# Mutating a minibinder against a yippee-like protein

The target was Protein yippee-like from *Euplotes crassus*.

Target sequence: MKIIEYIEADNKYKCLSCKAHLSAVDSVVSKEFKGSTGVAYLIEDVVNTFDGTSEERELMSGVHVVCDIFCVKCYSYVGWRYLKAYREDQKYKEGKFILERALLSKETS

Starting binder sequence: MMTKKERYRALLERLQEFAKEEMETLSSREQRALGLMISLMNMLANGDFDDKEQAREMLENARENIDDDISEAIEELYREVAELVQ

Modelled complex:
């Protein structure tokens, strides 16, 4: 059973399509990433997503094990999750998420 | 006779039902193609979308995940999305 979570923070990112809460703005670690749709954000914590099939993927910073992530409410693709980084200088990404900015709506209070 | 928005919603429902039943069995490329198509149909069906270039880019990104190895079901769904969006 999937439970939809709500983020209490005043500033948050939501699924552009269905408006499910995905991340607090303060959870953004870096805006210097790029995904399938353009600019992407590295984010510490994401809610209301489920993991797709894991794979080795060649990224600009080397090979990683990742899985795509999808909105639990509407099944939209929203980004990916880092499972493993082979390069030592990339291991800070492990356990973190990418959300693609074009697929987000920003709520500010 | 169906409006354009009603046609978007109908196709969206088919995509979401397919994903609910099949997502776990799809390859990563198939999952991404399906998820991007769902993102696009959601935006078109709900009426907030007015960025033609973003719509084209999303459709092209979905297309880039469609190759000789993907299931016929995903390829057919892509063709329906592409036809409806044009």
């Amino acid at each position: 059973m999937k439970i939809i979570e709500y983020i209490e923070a005043d500033n948050k990112y939501k699924c552009l399509s269905c408006k499910a809460h995905l991340s607090a703005v303060d959870s953004v670690v870096s805006k210097e990433f790029k995904g399938s749709t353009g600019v992407a954000y590295l984010i510490e914590d994401v809610v209301n997503t489920f993991d797709g099939t894991s794979e080795e993927r060649e990224l600009m910073s080397g090979v990683h094990v990742v899985c795509d992530i999808f909105c639990v409410k509407c099944y939209s693709y929203v980004g990916w999750r880092y499972l493993k980084a082979y390069r030592e200088d990339q291991k800070y990404k492990e356990g973190k998420f990418i959300l693609e900015r074009a697929l987000l709506s920003k709520e500010t209070s | 006779m169906m409006t354009k928005k009603e046609r978007y919603r109908a196709l969206l429902e088919r995509l979401q039902e397919f994903a609910k039943e099949e997502m776990e069995t799809l390859s990563s490329r198939e999952q991404r193609a399906l998820g991007l198509m769902i993102s696009l149909m959601n935006m078109l069906a709900n009426g907030d979308f007015d960025d033609k270039e973003q719509a084209r880019e999303m459709l092209e990104n979905a297309r880039e995940n469609i190759d000789d190895d993907i299931s016929e079901a995903i390829e057919e769904l892509y063709r329906e999305v592409a036809e409806l969006v044009q």

All structures and effects described here are predictions from a structural model, plausible but never verified by measurement.

## Round 1: M23H+N42D

Once M23H+N42D was made, the predicted interaction was weaker than the starting design's. Binder H23 still lay against target F50 and F70, though a polar ring probably suited them less than methionine. Binder D42 hydrogen-bonded to target S17, whereas asparagine had bonded to S76. Either mutation could have been responsible.

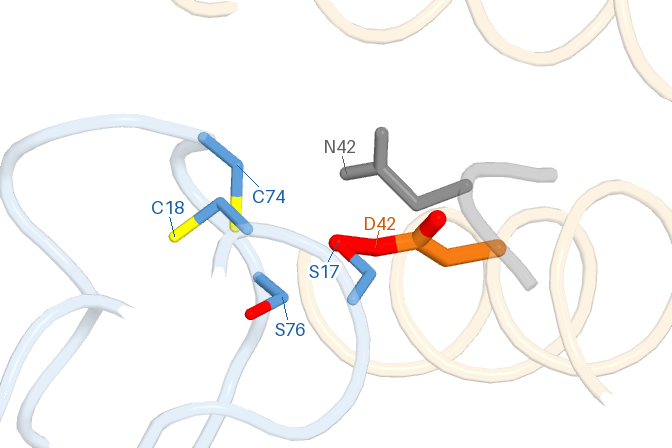
N42D, with the old side chain gray, the new one orange, and target S17, C18, C74 and S76 blue. In every panel, a dashed line is a polar contact in that particular model; the discussion ignores those that don't recur across predictions.

## Round 2: Q16P+Q31E

Q16P+Q31E was flagged as probably much looser than the start. In the binder's first helix, P16 lost glutamine's hydrogen bond to the target's C74 backbone, and proline also tends to disrupt helices. Binder E31 kept its bonds to target T53 but left F70, perhaps because a charge was unwelcome beside that ring.

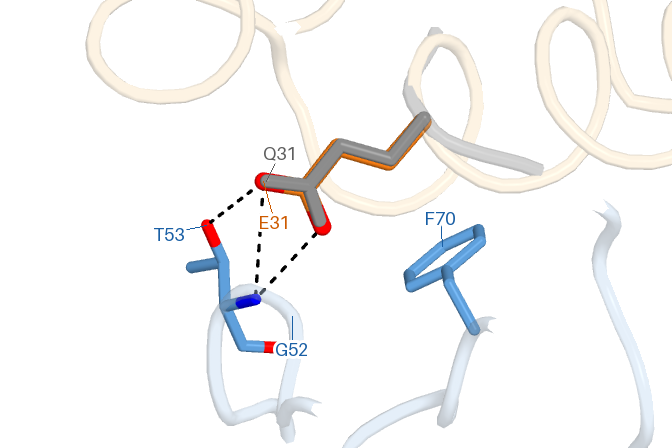
Q31E beside target G52, T53 and F70.

## Round 3: L26E+R32E

The predicted effect of L26E+R32E on affinity was severely detrimental. Binder L26, in a loop, had only grazed the target, and E26 made no lasting contact. In the second helix, binder R32 had formed a salt bridge with target D68 and a hydrogen bond with S36. Glutamate instead put negative charge near target E55 and D68, making repulsion a likely cause.

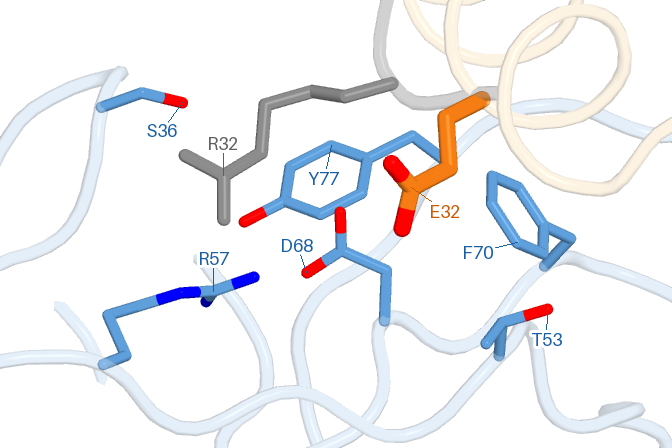
R32E among target S36, R57, D68, F70 and Y77.

## Round 4: M23F+I38L

With M23F+I38L in place, the modelled interaction was undermined. Binder F23 retained methionine's contacts with target F50 and F70. Binder L38 touched target Y75 but no longer S76, suggesting that isoleucine's branching fitted better. The bond from binder Q16 to target C74 also disappeared.

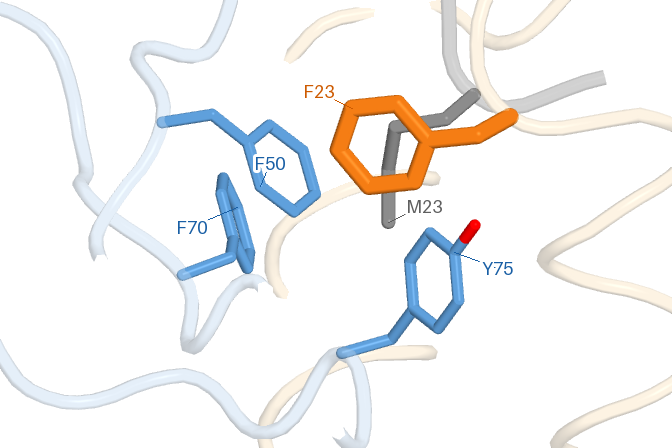
M23F near target F50, F70 and Y75.

## Round 5: G35Y+Q54L

G35Y+Q54L was predicted to bind far more loosely than the start. Binder Y35 reached target F50, F70, Y75 and Y77, and binder L54 gained contact with target T37 and A102. However, the backbone hydrogen bond between binder G35 and target Y77 vanished. Having no side chain, glycine probably allowed a close approach that added contacts could not replace.

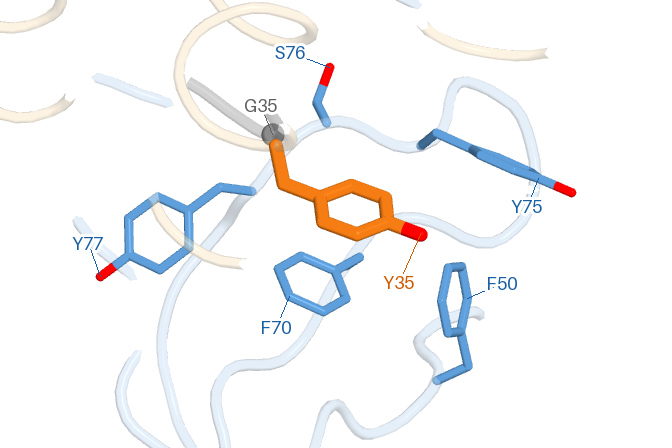
G35Y among target F50, F70, Y75, S76 and Y77.

## Round 6: D51S+N61I

The expected effect of D51S+N61I on affinity was beneficial, and this design became the current lead. Binder loop position 51 made no lasting contact in either form. In the third helix, binder I61 traded asparagine's bond to the target's S36 backbone for packing against S36 and T37. That packing plausibly helped, although the mutations were not tested separately.

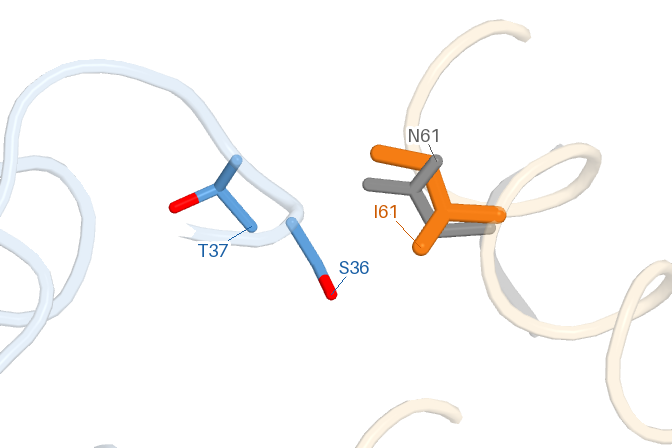
N61I next to target S36 and T37.

## Round 7: Q31E+L36K

Once Q31E+L36K was made, the predicted interaction fell far below the current lead's. Binder E31 held the backbone of target T53 but released its side chain. Binder K36 stayed against target Y77, as leucine had, and bonded to target S36, which lost its bond to binder R32. The new charges may have unsettled neighboring polar contacts.

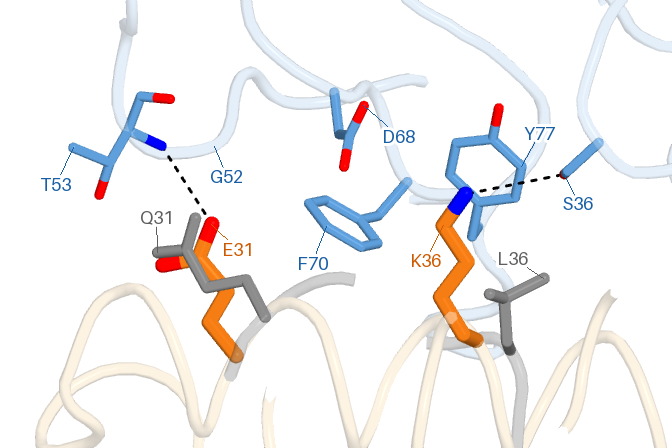
Q31E+L36K with target S36, G52, T53, F70 and Y77.

## Round 8: K20L+I61R

K20L+I61R was flagged as probably indistinguishable from the current lead and was not kept. Binder L20 rested on target Y75 as lysine had, suggesting that a hydrocarbon chain sufficed there. Binder R61 kept contact with target S36 but not T37, so isoleucine did not appear essential.

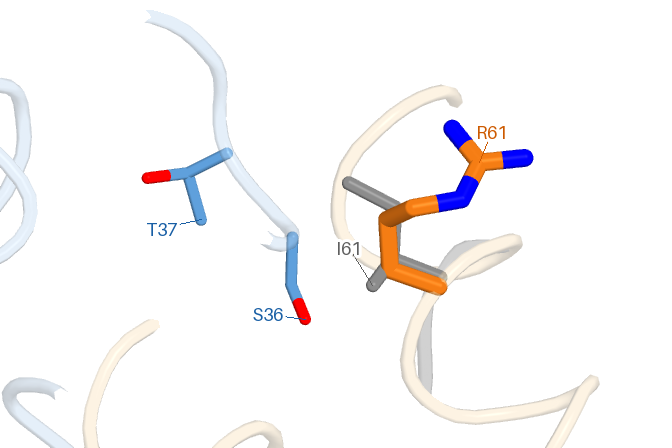
I61R beside target S36 and T37.

## Round 9: Q31R+D48G

The computed effect of Q31R+D48G on affinity was strongly detrimental. Binder Q31 had lain against target G52 and F70 while bonding to T53; arginine, perhaps too long for the site, merely brushed F70. Glycine at binder loop position 48 also gave up aspartate's contact with target L16.

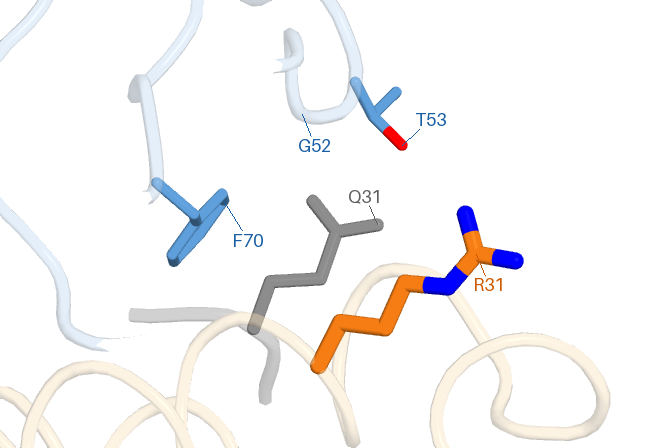
Q31R near target G52, T53 and F70.

## Round 10: Q16L+R32I

After Q16L+R32I, the modelled interaction was greatly weakened. Binder L16 leaned on target Y75 in place of bonding to the C74 backbone. Binder I32 still touched target Y77 but lost arginine's hydrogen bonds and its salt bridge to target D68. Nonpolar contact seemed a poor substitute at one or both sites.

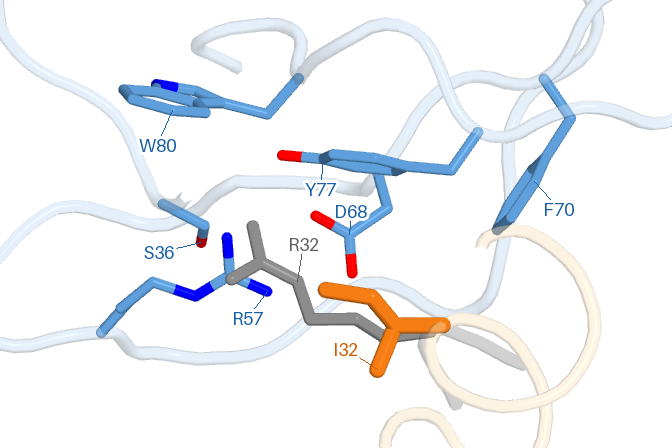
R32I among target S36, R57, D68 and Y77.

## Round 11: R32I+I61S

R32I+I61S was predicted to be much looser than the current lead. Binder I32 touched target D68 and Y77 without arginine's charge or hydrogen bonds. Binder S61 exchanged isoleucine's packing for a bond to the target's S36 backbone, resembling the original asparagine. Another large loss with R32I pointed toward position 32, though serine may have contributed.

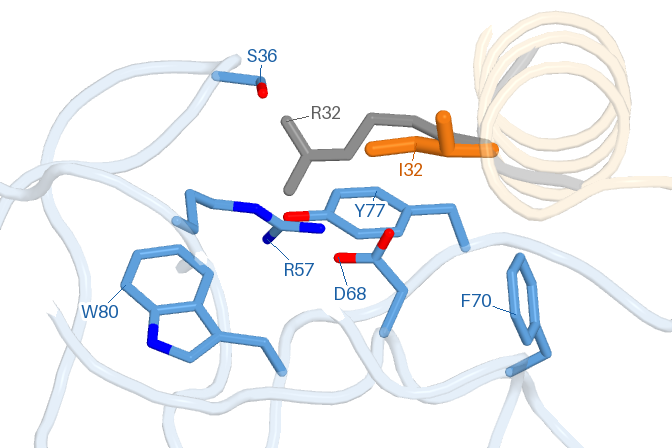
R32I with target S36, D68, F70, Y77 and W80.

## Round 12: S28R+Q31V

The expected effect of S28R+Q31V on affinity was very harmful. Binder R28 lay against target T53, abandoning serine's hydrogen bond to target E55. Binder V31 retained contact with target F70 but lacked the amide that had bonded to T53. Together, these changes probably unmoored the beginning of the binder's second helix.

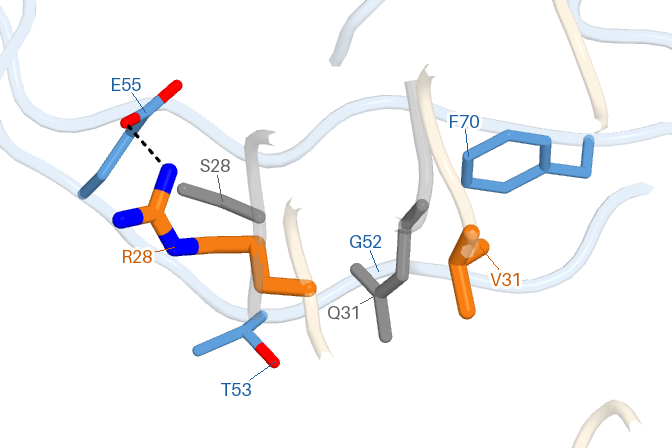
S28R+Q31V beside target G52, T53, E55 and F70.

## Round 13: R32T+N42D

Once R32T+N42D was made, the predicted interaction was badly undermined. Binder T32 hydrogen-bonded to target D68 but lost the salt bridge and the reach to target S36 and Y77. Binder D42 again switched its bond from target S76 to S17. Polarity alone seemed insufficient at position 32, although N42D may have shared the blame.

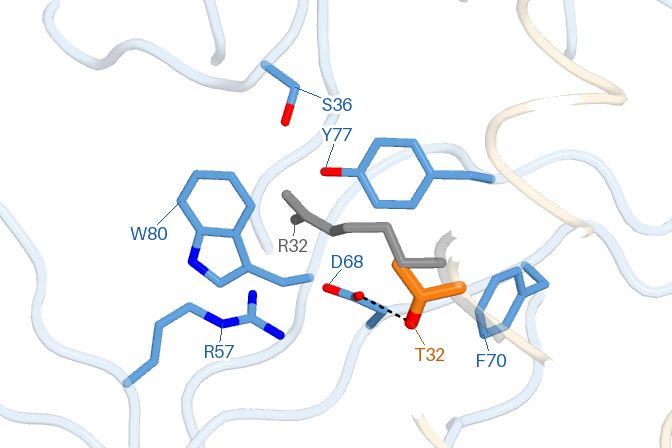
R32T near target S36, R57, D68 and Y77.

## Round 14: A19P+M23F

A19P+M23F was computed to be about level with the current lead, which was retained. Binder P19 lost alanine's contact with target Y75, while binder F23 preserved those with target F50 and F70. This hinted that I38L had caused the loss in round 4, though the starting point and partner mutation differed.

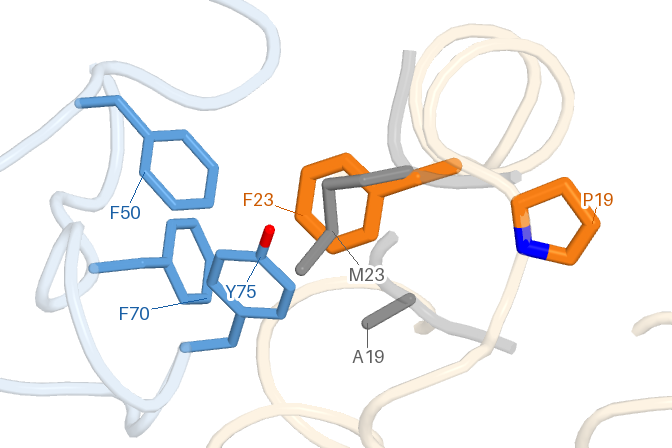
A19P+M23F with target F50, F70 and Y75.

## Round 15: R32K+Q54A

The predicted effect of R32K+Q54A on affinity was beneficial, and both mutations joined the current lead. Binder K32 kept the positive charge, the bond to target S36 and contact with D68 and Y77, and it remained near target R57. It lacked arginine's salt bridge to D68 and bond to Y77. Binder position 54 made no lasting contact before or after. The contacts did not explain the gain.

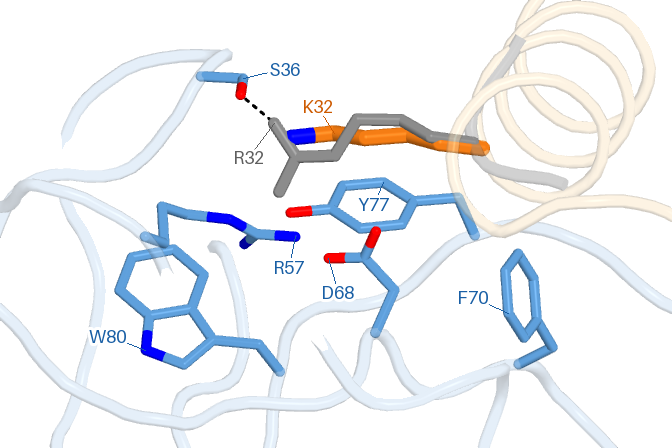
R32K among target S36, R57, D68 and Y77.

## Round 16: T3S+A73V

With T3S+A73V in place, the modelled interaction was essentially preserved, and the current lead stood. Binder positions 3, in the opening loop, and 73, in the fourth helix, did not engage the target in either form.

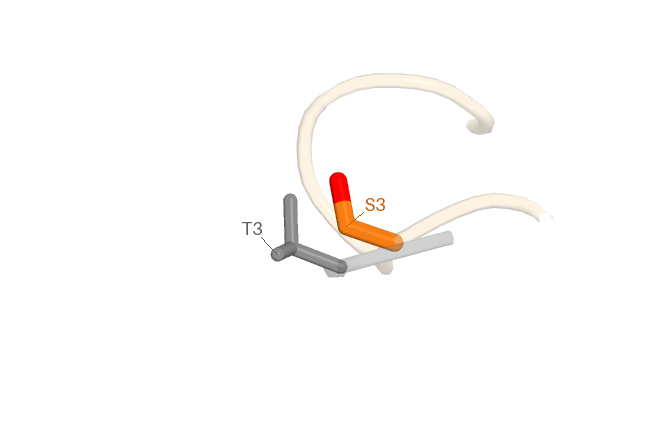
T3S, with no target residue close enough to draw.

## Round 17: L36S+I61L

L36S+I61L was flagged as probably looser than the current lead. Binder L36 had rested against target Y77, which serine scarcely reached. Binder L61 stayed on target S36 but exchanged T37 for Y77. Lost nonpolar cover at binder position 36 was a plausible cause, though binder K32 also lost its bond to target S36.

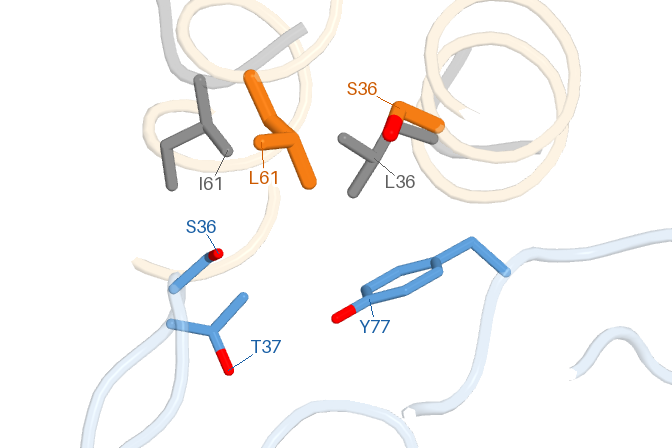
L36S+I61L beside target S36, T37 and Y77.

## Round 18: M1S+R7Q

No real effect on affinity was predicted for M1S+R7Q, and it was not kept. Neither the binder's first residue nor position 7 in its first helix held any lasting target contact, before or after mutation.

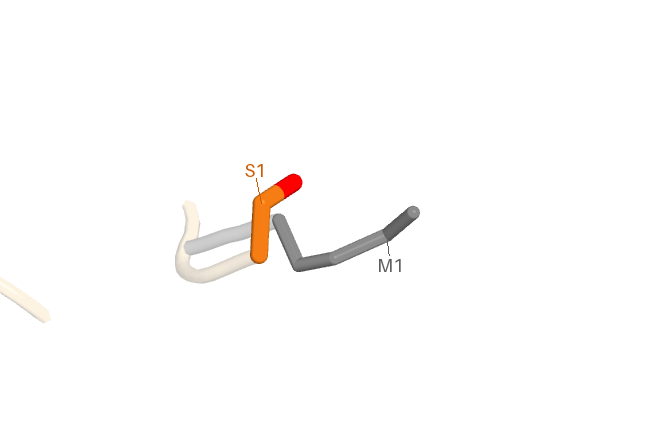
M1S, with no target residue near enough to show.

## Round 19: Q31T+N42T

Once Q31T+N42T was made, the predicted interaction was sharply weakened. Binder T31 touched target F50 and F70 but lost glutamine's bond to the T53 backbone, probably for lack of reach. Binder T42 added contact with target L16 and a bond to S17. The binder also shifted on the target, making individual contributions hard to separate.

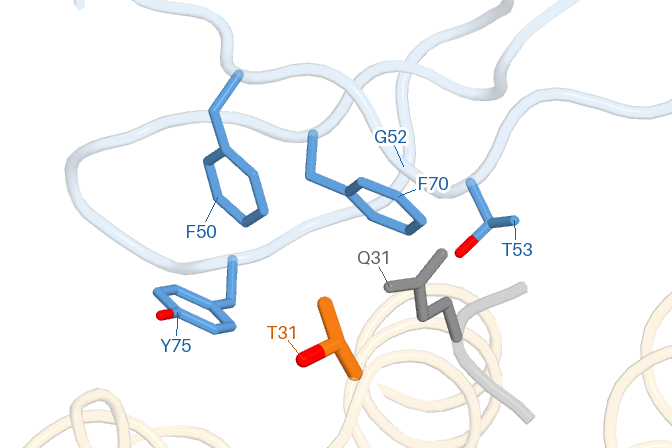
Q31T among target F50, G52, T53, F70 and Y75.

## The final design: R32K+D51S+Q54A+N61I

The best design combined the mutations of rounds 6 and 15. It was predicted to bind far better than the start, with a confidently modelled interface.

Final binder sequence: MMTKKERYRALLERLQEFAKEEMETLSSREQKALGLMISLMNMLANGDFDSKEAAREMLEIARENIDDDISEAIEELYREVAELVQ

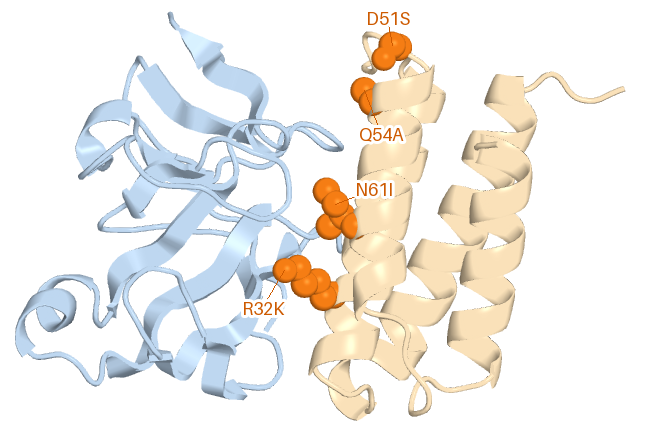
The final complex, with the target pale blue, the binder pale orange and the mutated side chains as orange spheres.

## What this target wants from a binder

The predictions favored an interface carried by the binder's second helix. Because mutations came in pairs, each preference is an inference.

Binder position 31 favored glutamine, whose neutral amide reached target T53; glutamate, arginine, valine and threonine all accompanied large losses. Binder position 32 favored a long, positive side chain, lysine or arginine, near target D68, over acidic or short ones. Binder G35 allowed backbone bonding to target Y77, while binder L36 and I38 supplied nonpolar cover along target Y75 to Y77. Binder S28 and N42 were best left as they were.

Around that helix, the predictions favored binder Q16 bonding to target C74, and methionine, or possibly phenylalanine, at binder position 23 against target F50 and F70. Binder position 61 suited isoleucine against target S36 and T37, although arginine appeared tolerable.

The changes to avoid were bulk at binder position 35, new acidic residues along the second helix's contact face, and loss of the amide at 31 or the positive charge at 32.